# A nanobody against bacterial HemY, one trial at a time

The target was the bacterial heme biosynthesis protein HemY, or possibly just one domain of it. The binding site combined a stretch of β-strand with neighbouring helical and loop residues.

Target sequence: MIKLTENAVKEIKRVIVENNLPEDTGIRIGIKGGGCAGFTYVFDFDNKPGEFDEIFESGGVRVFADRKSLLYIDGTEVDFNTTLMDRGFKFNNPKAEAACGCGTSFSPKQPSFG

Starting nanobody: QVQLVESGGGLVQAGGSLKVSCAASGRTSSLKIIAWFRQAPGKEREFVSGIEIYFGTLYADSVKGRFTISRDNTKNTVSLQMDSLKPEDTAVYYCAAAKAFPAGPSGEDAYDYWGQGTQVTVSS

The predicted pose of the binder on its target:
Amino acid sequence: MIKLTENAVKEIKRVIVENNLPEDTGIRIGIKGGGCAGFTYVFDFDNKPGEFDEIFESGGVRVFADRKSLLYIDGTEVDFNTTLMDRGFKFNNPKAEAACGCGTSFSPKQPSFG
Amino acid sequence: QVQLVESGGGLVQAGGSLKVSCAASGRTSSLKIIAWFRQAPGKEREFVSGIEIYFGTLYADSVKGRFTISRDNTKNTVSLQMDSLKPEDTAVYYCAAAKAFPAGPSGEDAYDYWGQGTQVTVSS
């Protein structure tokens, strides 16, 4: 399960309205390999889930994440920082052991072999 | 499928100004962000500035107030106006672009396409 804070929901809804995206648009949360701590978060706006997606709802916003990504990011809370100096989405992942200072990449708590 | 070409680098004295440009070609309609990174000799590549669809412009703290990023939609170019240049700004400046929004735009591993870079040298 991925949860969105009130600030994250407000920002996502603002983008949907201001850019005239379809009303059934939600947010896709994913990861890429790489980054300073091993994985980096990415996101997109989408209204069509794929075959292997899990779908959540948080604050009236649909959240898509594929099942492989969820192995690493399940339980993450997504926030949006509105401060002038550090504006952007923040990811609070209980499965992360380490993160870069910006909070956009992480290492899993239980690393695999190698 | 997307090509990025930087131009406009050169030699300038401290306190001066320089403009670098990034021309994007190919299937550019899928891009969510175009950004500038830089790499000084012996240092890791670092984020400088970016433009995101829907979210606007972003600046590293070290360049806020001195650098201005802009986009020319008619020429499909993104430019970085660099004012009040310091010797510490000396680096190869890279244009980068991504098909998905990076949660952290400063993280280089989220970017799918990279240019070859353009040298900016600020003499004291």

Residues are numbered sequentially along each chain, not by an antibody scheme. The site centred on the target's strand residues T40 to F45, along with K32, F89 and F91, helical E11, R14, V15 and N19, and loop residues L21, G33 and M85. Both chains had a K32.

The structures and outcomes here are a model's predictions, not laboratory measurements. Each trial was built on the baseline, the best design up to that point, and compared with it.

## Trial 1: Y54R

With Y54R in CDR2, predicted affinity fell sharply. The tyrosine had rested against the target's V15, N19, L21 and F45, and without it the model could not place the nanobody reliably. A flexible, charged arginine was probably a poor replacement for a flat ring on this largely nonpolar patch.

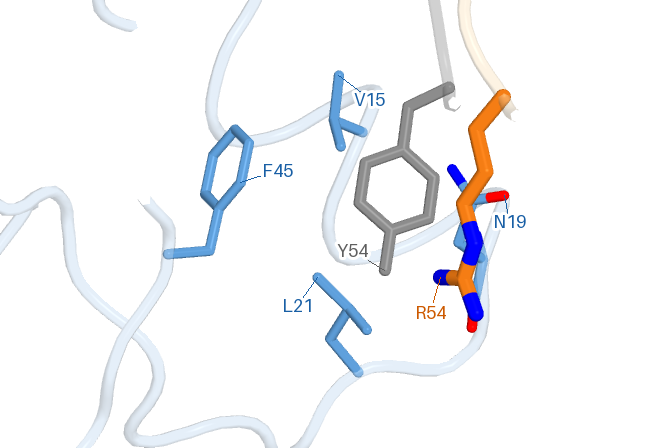
Y54R laid onto the baseline pose beside target V15, N19, L21 and F45, with the old side chain gray, the new one orange and target residues blue. Here and below, any dashes link polar atoms that lie close in one sampled model; the discussion ignores those that don't recur across predictions.

## Trial 2: Y54R + A100V

Y54R + A100V was expected to hurt badly. The binder's A100, in CDR3, had touched the target's V42, but the variant had no dependable pose in which to examine the valine. Since Y54R alone had caused a large loss, this said little about position 100.

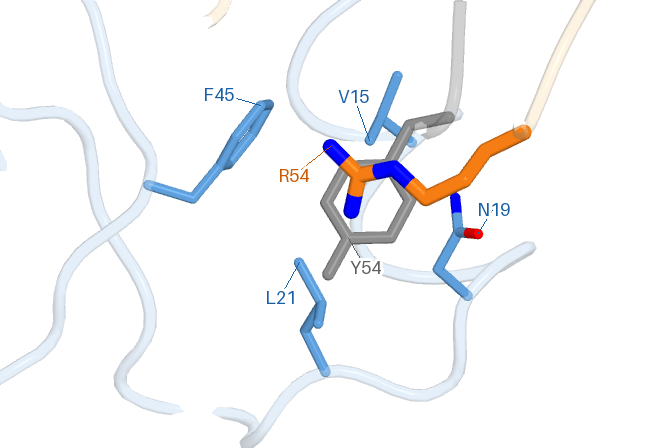
Y54R with target V15, N19, L21 and F45.

## Trial 3: K32Y + D112Y

By the model, K32Y + D112Y was far less likely to bind. The binder's K32, in CDR1, had formed a salt bridge with the target's D44, and its D112, in CDR3, with the target's K32. Neutral tyrosines could make neither pairing, a plausible reason the pose became uncertain, though their shares could not be separated.

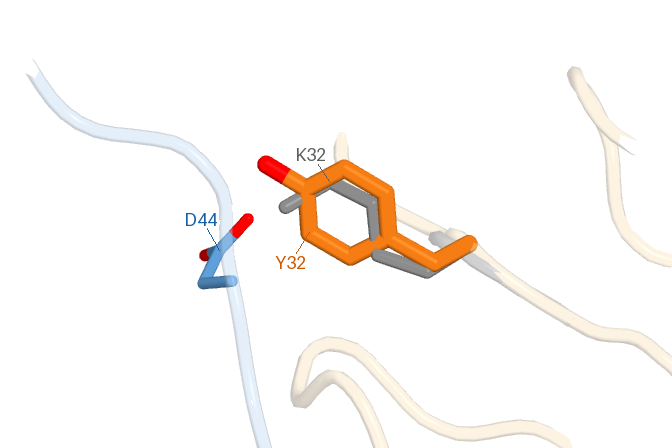
Binder K32Y laid onto the baseline pose, with target D44.

## Trial 4: K32R + G104D

K32R + G104D lowered predicted affinity steeply. Arginine kept the charge that the binder's K32 had offered the target's D44, but with a broader tip. In CDR3, aspartate added a charge where G104 had only grazed the target's T104. No clear binding mode emerged, and either substitution could have been responsible.

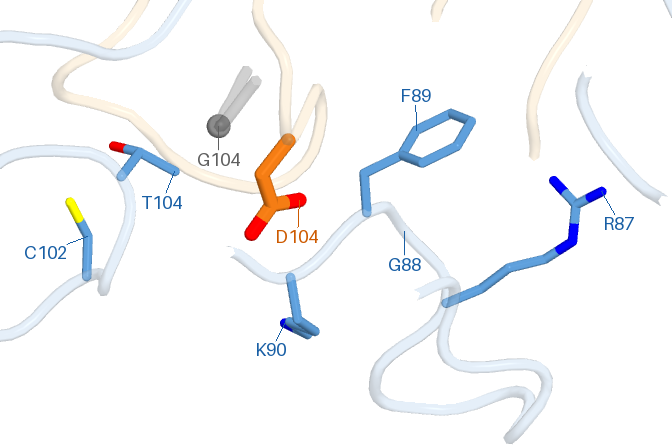
G104D with target R87, G88, F89, K90, C102 and T104.

## Trial 5: F101M + S106D

The CDR3 pair F101M + S106D was expected to hurt. The binder's F101 had lain along the target's F43, D44 and F45, with a main-chain hydrogen bond to F43, while S106 had no lasting contact. Methionine is hydrophobic but lacks the ring's flat face. That may have unsettled the pose, although the new aspartate could also have contributed.

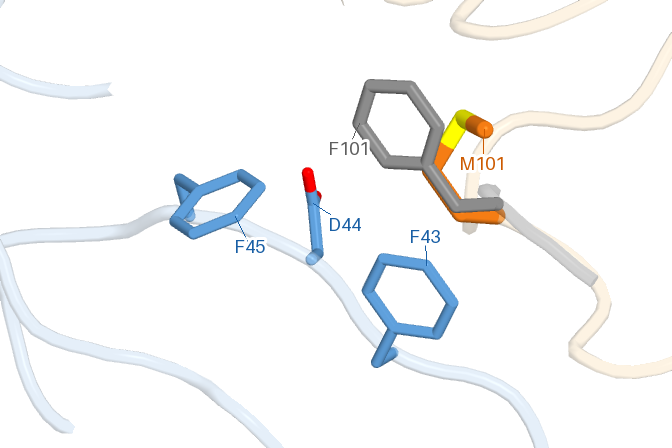
F101M with target F43, D44 and F45.

## Trial 6: A100G + S106N

Predicted affinity fell with A100G + S106N, and the model lost confidence in the complex. Glycine removed the methyl group that had met the target's V42 and probably loosened CDR3. The binder's S106 had no persistent contact to lose, but the asparagine's effect was not isolated.

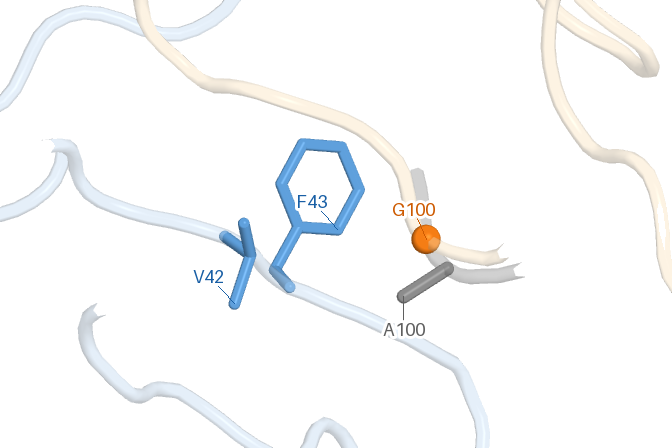
A100G with target V42 and F43.

## Trial 7: P102I

P102I made binding much less likely, by the model. The CDR3 proline had only brushed the target's Y41, V42 and F43, so lost contact hardly explained why the pose became unreliable. Proline restricts the backbone, and this one may have held its neighbours, F101 and A103, in shape against the target strand.

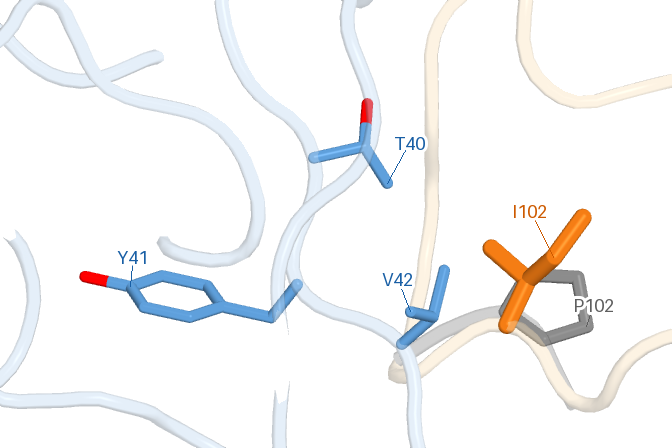
P102I with target T40, Y41 and V42.

## Trial 8: P102I + S106A

P102I + S106A was expected to hurt, though less severely than P102I alone. The proline's light contact with the target's Y41 to F43 again gave way to an uncertain pose. The binder's S106 had not been steadily engaged, so the contacts did not explain the milder loss.

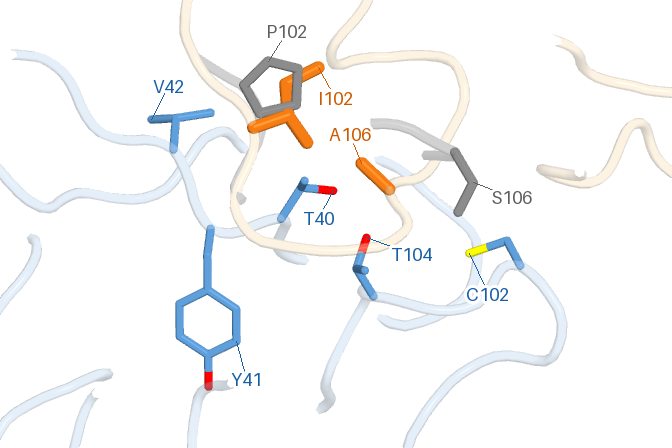
P102I and S106A with target T40, Y41, V42, C102 and T104.

## Trial 9: A100V

Predicted affinity rose with A100V. Like alanine, the valine sat against the target's V42, and its extra methyl groups probably made that nonpolar contact fuller. Valine also favors an extended backbone, which may have suited a loop running alongside a strand. A100V joined the baseline, which suggested that Y54R had driven the loss in trial 2.

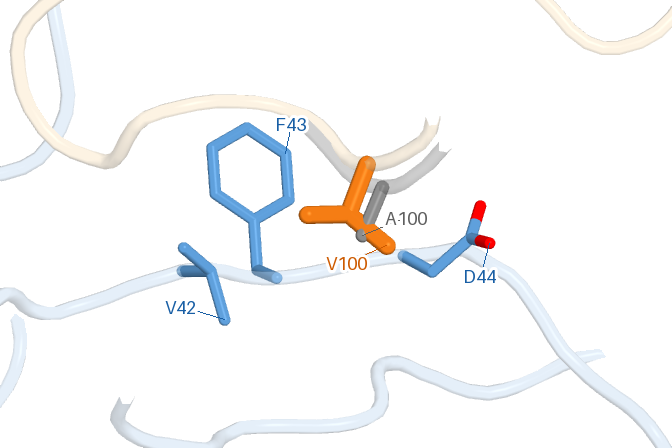
A100V with target V42, F43 and D44.

## Trial 10: V100I + P102L

The model rated V100I + P102L far less likely to bind and found no settled pose. Isoleucine might have crowded the target's V42, while leucine removed the proline that had skimmed the target's Y41 and F43. Replacing that proline had already been costly by itself, so this did not establish a size limit at position 100.

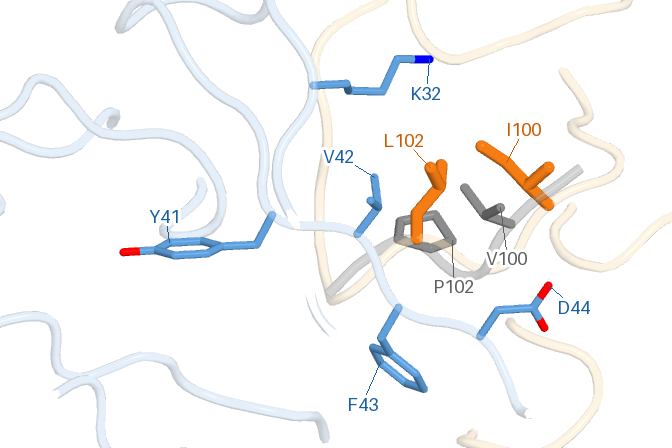
V100I and P102L with target K32, Y41, V42, F43 and D44.

## Trial 11: A103K

A103K was expected to hurt greatly. The binder's A103 had made a main-chain hydrogen bond with the target's Y41 and nestled against Y41 and F91. With lysine, the placement became doubtful. A long, charged side chain probably could not fit beside those rings while the backbones stayed paired.

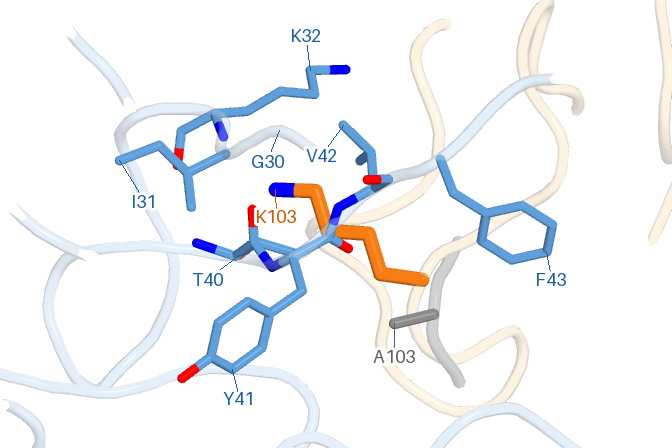
A103K laid onto the baseline pose, with target G30, I31, K32 and T40 to F43.

## Trial 12: G107A + D109S

By the model, G107A + D109S in CDR3 was more likely to bind. The binder's G107 had lacked a steady partner, whereas alanine reached the target's T40. D109 had leaned on the target's G35, and serine instead touched G34 and hydrogen-bonded to the G35 backbone. Small side chains seemed to suit this glycine-rich stretch, though neither could take the credit alone. Both were carried forward.

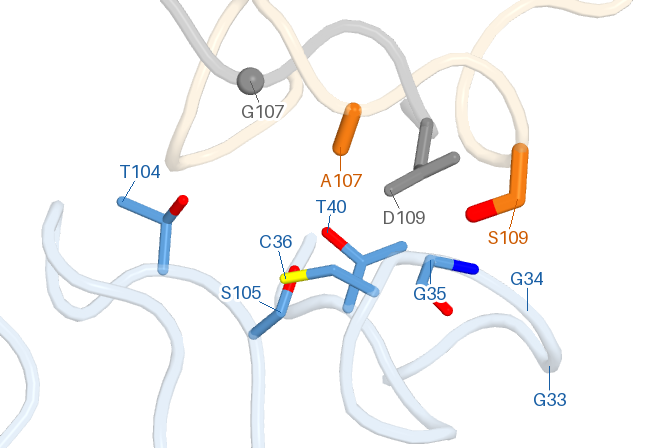
G107A and D109S with target G33 to C36, T40, T104 and S105.

## Trial 13: G104N + S106G

G104N + S106G was expected to help. The contacts did not show why: the binder's G104 had scarcely reached the target's T104, and neither new residue held a steady contact. Asparagine and glycine both favor turns, so the pair may have eased the bend in CDR3. Both entered the baseline.

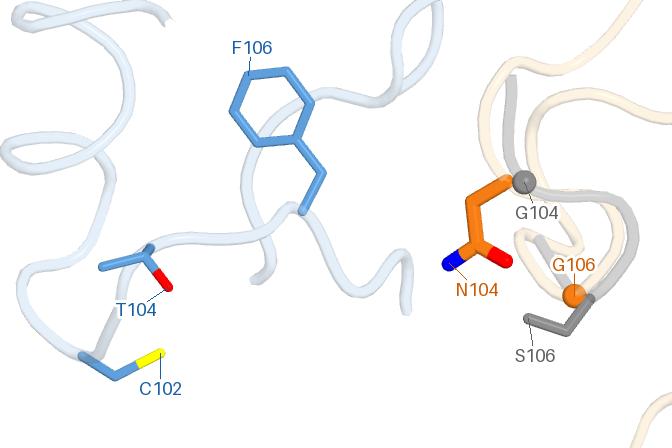
G104N and S106G with target C102, T104 and F106.

## Trial 14: A103E + Y113N

A103E + Y113N brought a large fall in predicted affinity and left the pose unresolved. Glutamate put bulk and charge where alanine had fitted against the target's Y41 and F91. After the lysine result, this suggested that neither charge suited that spot. The binder's Y113, in CDR3, had no regular target contact, but its loss could have affected the loop.

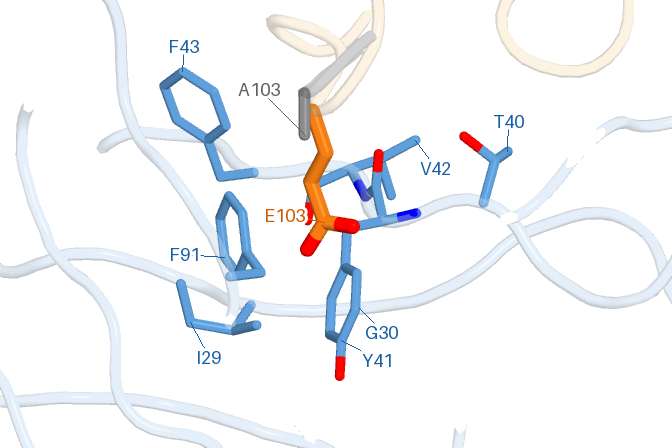
A103E laid onto the baseline pose, with target I29, G30, T40 to F43 and F91.

## Trial 15: F101N + A107Y

With F101N + A107Y, the model considered binding far less likely. Asparagine kept the main-chain hydrogen bond to the target's F43, added another to that residue's backbone and still touched it, but lost the ring's contacts with D44 and F45. Tyrosine left the target's T40 for its G35, C102 and S105. The new contacts apparently did not repay the lost packing, though either substitution may have done the damage.

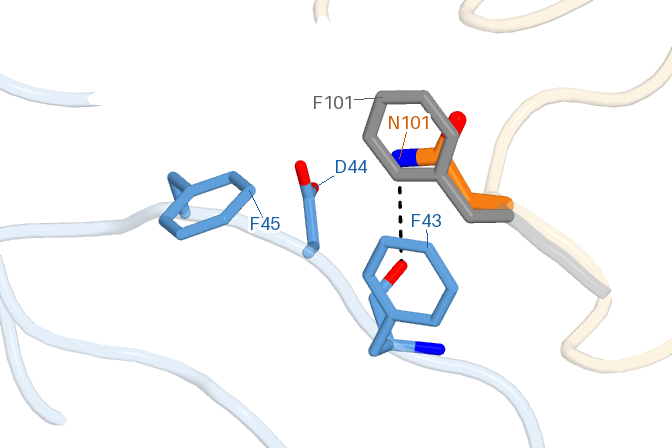
F101N with target F43, D44 and F45.

## Trial 16: F101L + P102Y

F101L + P102Y was expected to do serious harm. Leucine replaced the ring that had covered the target's F43 to F45, and tyrosine replaced the proline that had lightly met its Y41 to F43. The model could not dock the variant convincingly. Poorer packing and a less constrained backbone were both plausible causes.

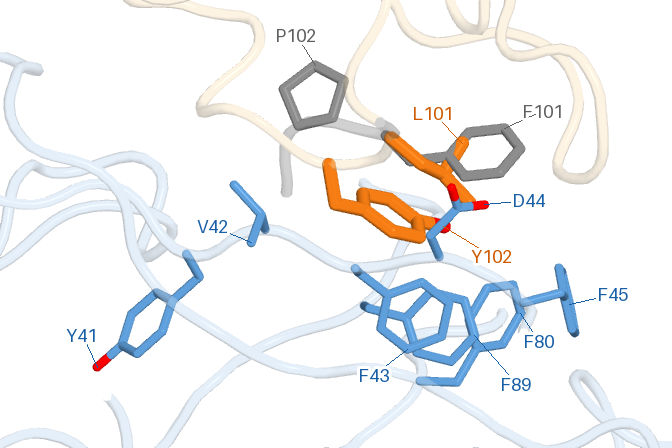
F101L and P102Y with target Y41 to F45, F80 and F89.

## Trial 17: K32R + P102I

Predicted affinity dropped a long way with K32R + P102I. Without a trustworthy pose, it was unclear whether arginine kept the binder's salt bridge to the target's D44. Losing the proline beside the target's Y41 to F43 had been enough for a large fall in trial 7, so arginine's own effect remained unknown.

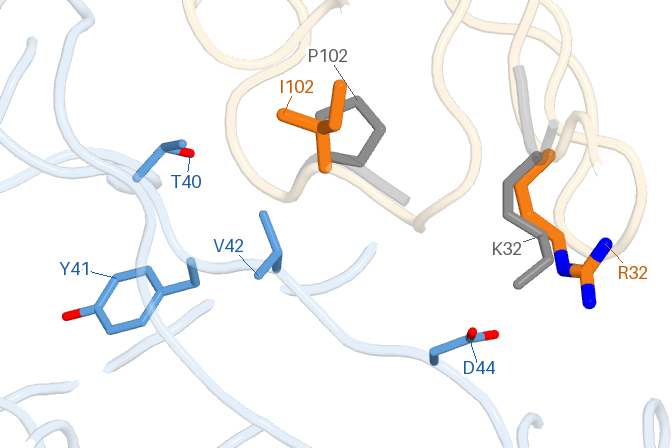
Binder K32R and P102I with target T40, Y41, V42 and D44.

## Trial 18: D112V

D112V left the nanobody much less likely to bind, by the model. The aspartate had formed a salt bridge with the target's K32, which nonpolar valine could not do, and the pose became uncertain. As a lone substitution, this was the clearest sign that the charge pair mattered.

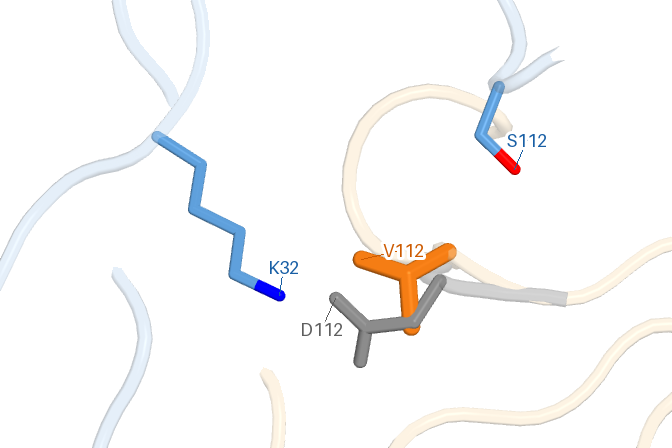
D112V laid onto the baseline pose, with target K32 and S112.

## The resulting design

The best design came from trial 13 and carried A100V + G104N + S106G + G107A + D109S, all in CDR3. Its predicted affinity was far above that of the starting nanobody, and the model was confident in its interface.

Final nanobody: QVQLVESGGGLVQAGGSLKVSCAASGRTSSLKIIAWFRQAPGKEREFVSGIEIYFGTLYADSVKGRFTISRDNTKNTVSLQMDSLKPEDTAVYYCAAAKVFPANPGAESAYDYWGQGTQVTVSS

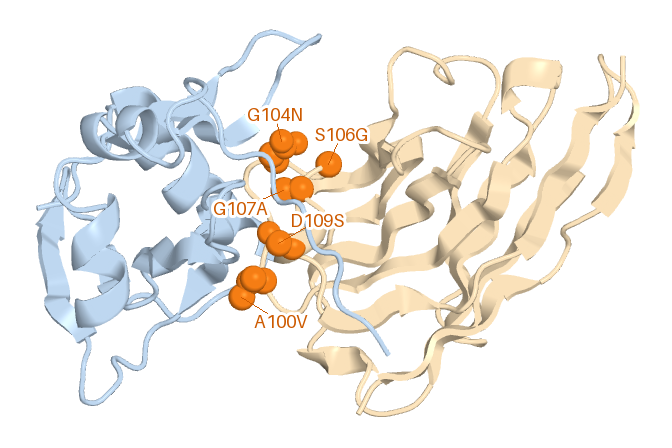
The whole final complex, with the target pale blue, the binder pale orange and side chains that differ from the start as orange spheres.

## What the target wanted from a binder

The predictions favored a CDR3 running along the target strand, with main-chain hydrogen bonds from the binder's F101 to the target's F43 and from its A103 to Y41. The preferred side chains were valine at 100 against the target's V42, an aromatic ring at 101 over F43 to F45, proline at 102 and a small nonpolar group at 103. The ring at 101 was only ever replaced alongside another substitution, so its case was less certain.

In CDR2, the predictions favored keeping Y54 on the target's V15, N19, L21 and F45. The binder's F55 lay against V15, F43, F45 and F89 but was never varied. The best design also kept both salt bridges, binder K32 to target D44 and binder D112 to target K32, with the binder's A110 backbone hydrogen-bonding to that same target lysine.

The model also preferred the binder's N104 with G106, and A107 with S109, each tested only as a pair. The alanine met the target's T40, while the serine's contacts were no longer among the main ones in the final complex. The predictions argued against putting a long, charged side chain at 54 or 103, replacing the proline at 102, or removing the acid at 112.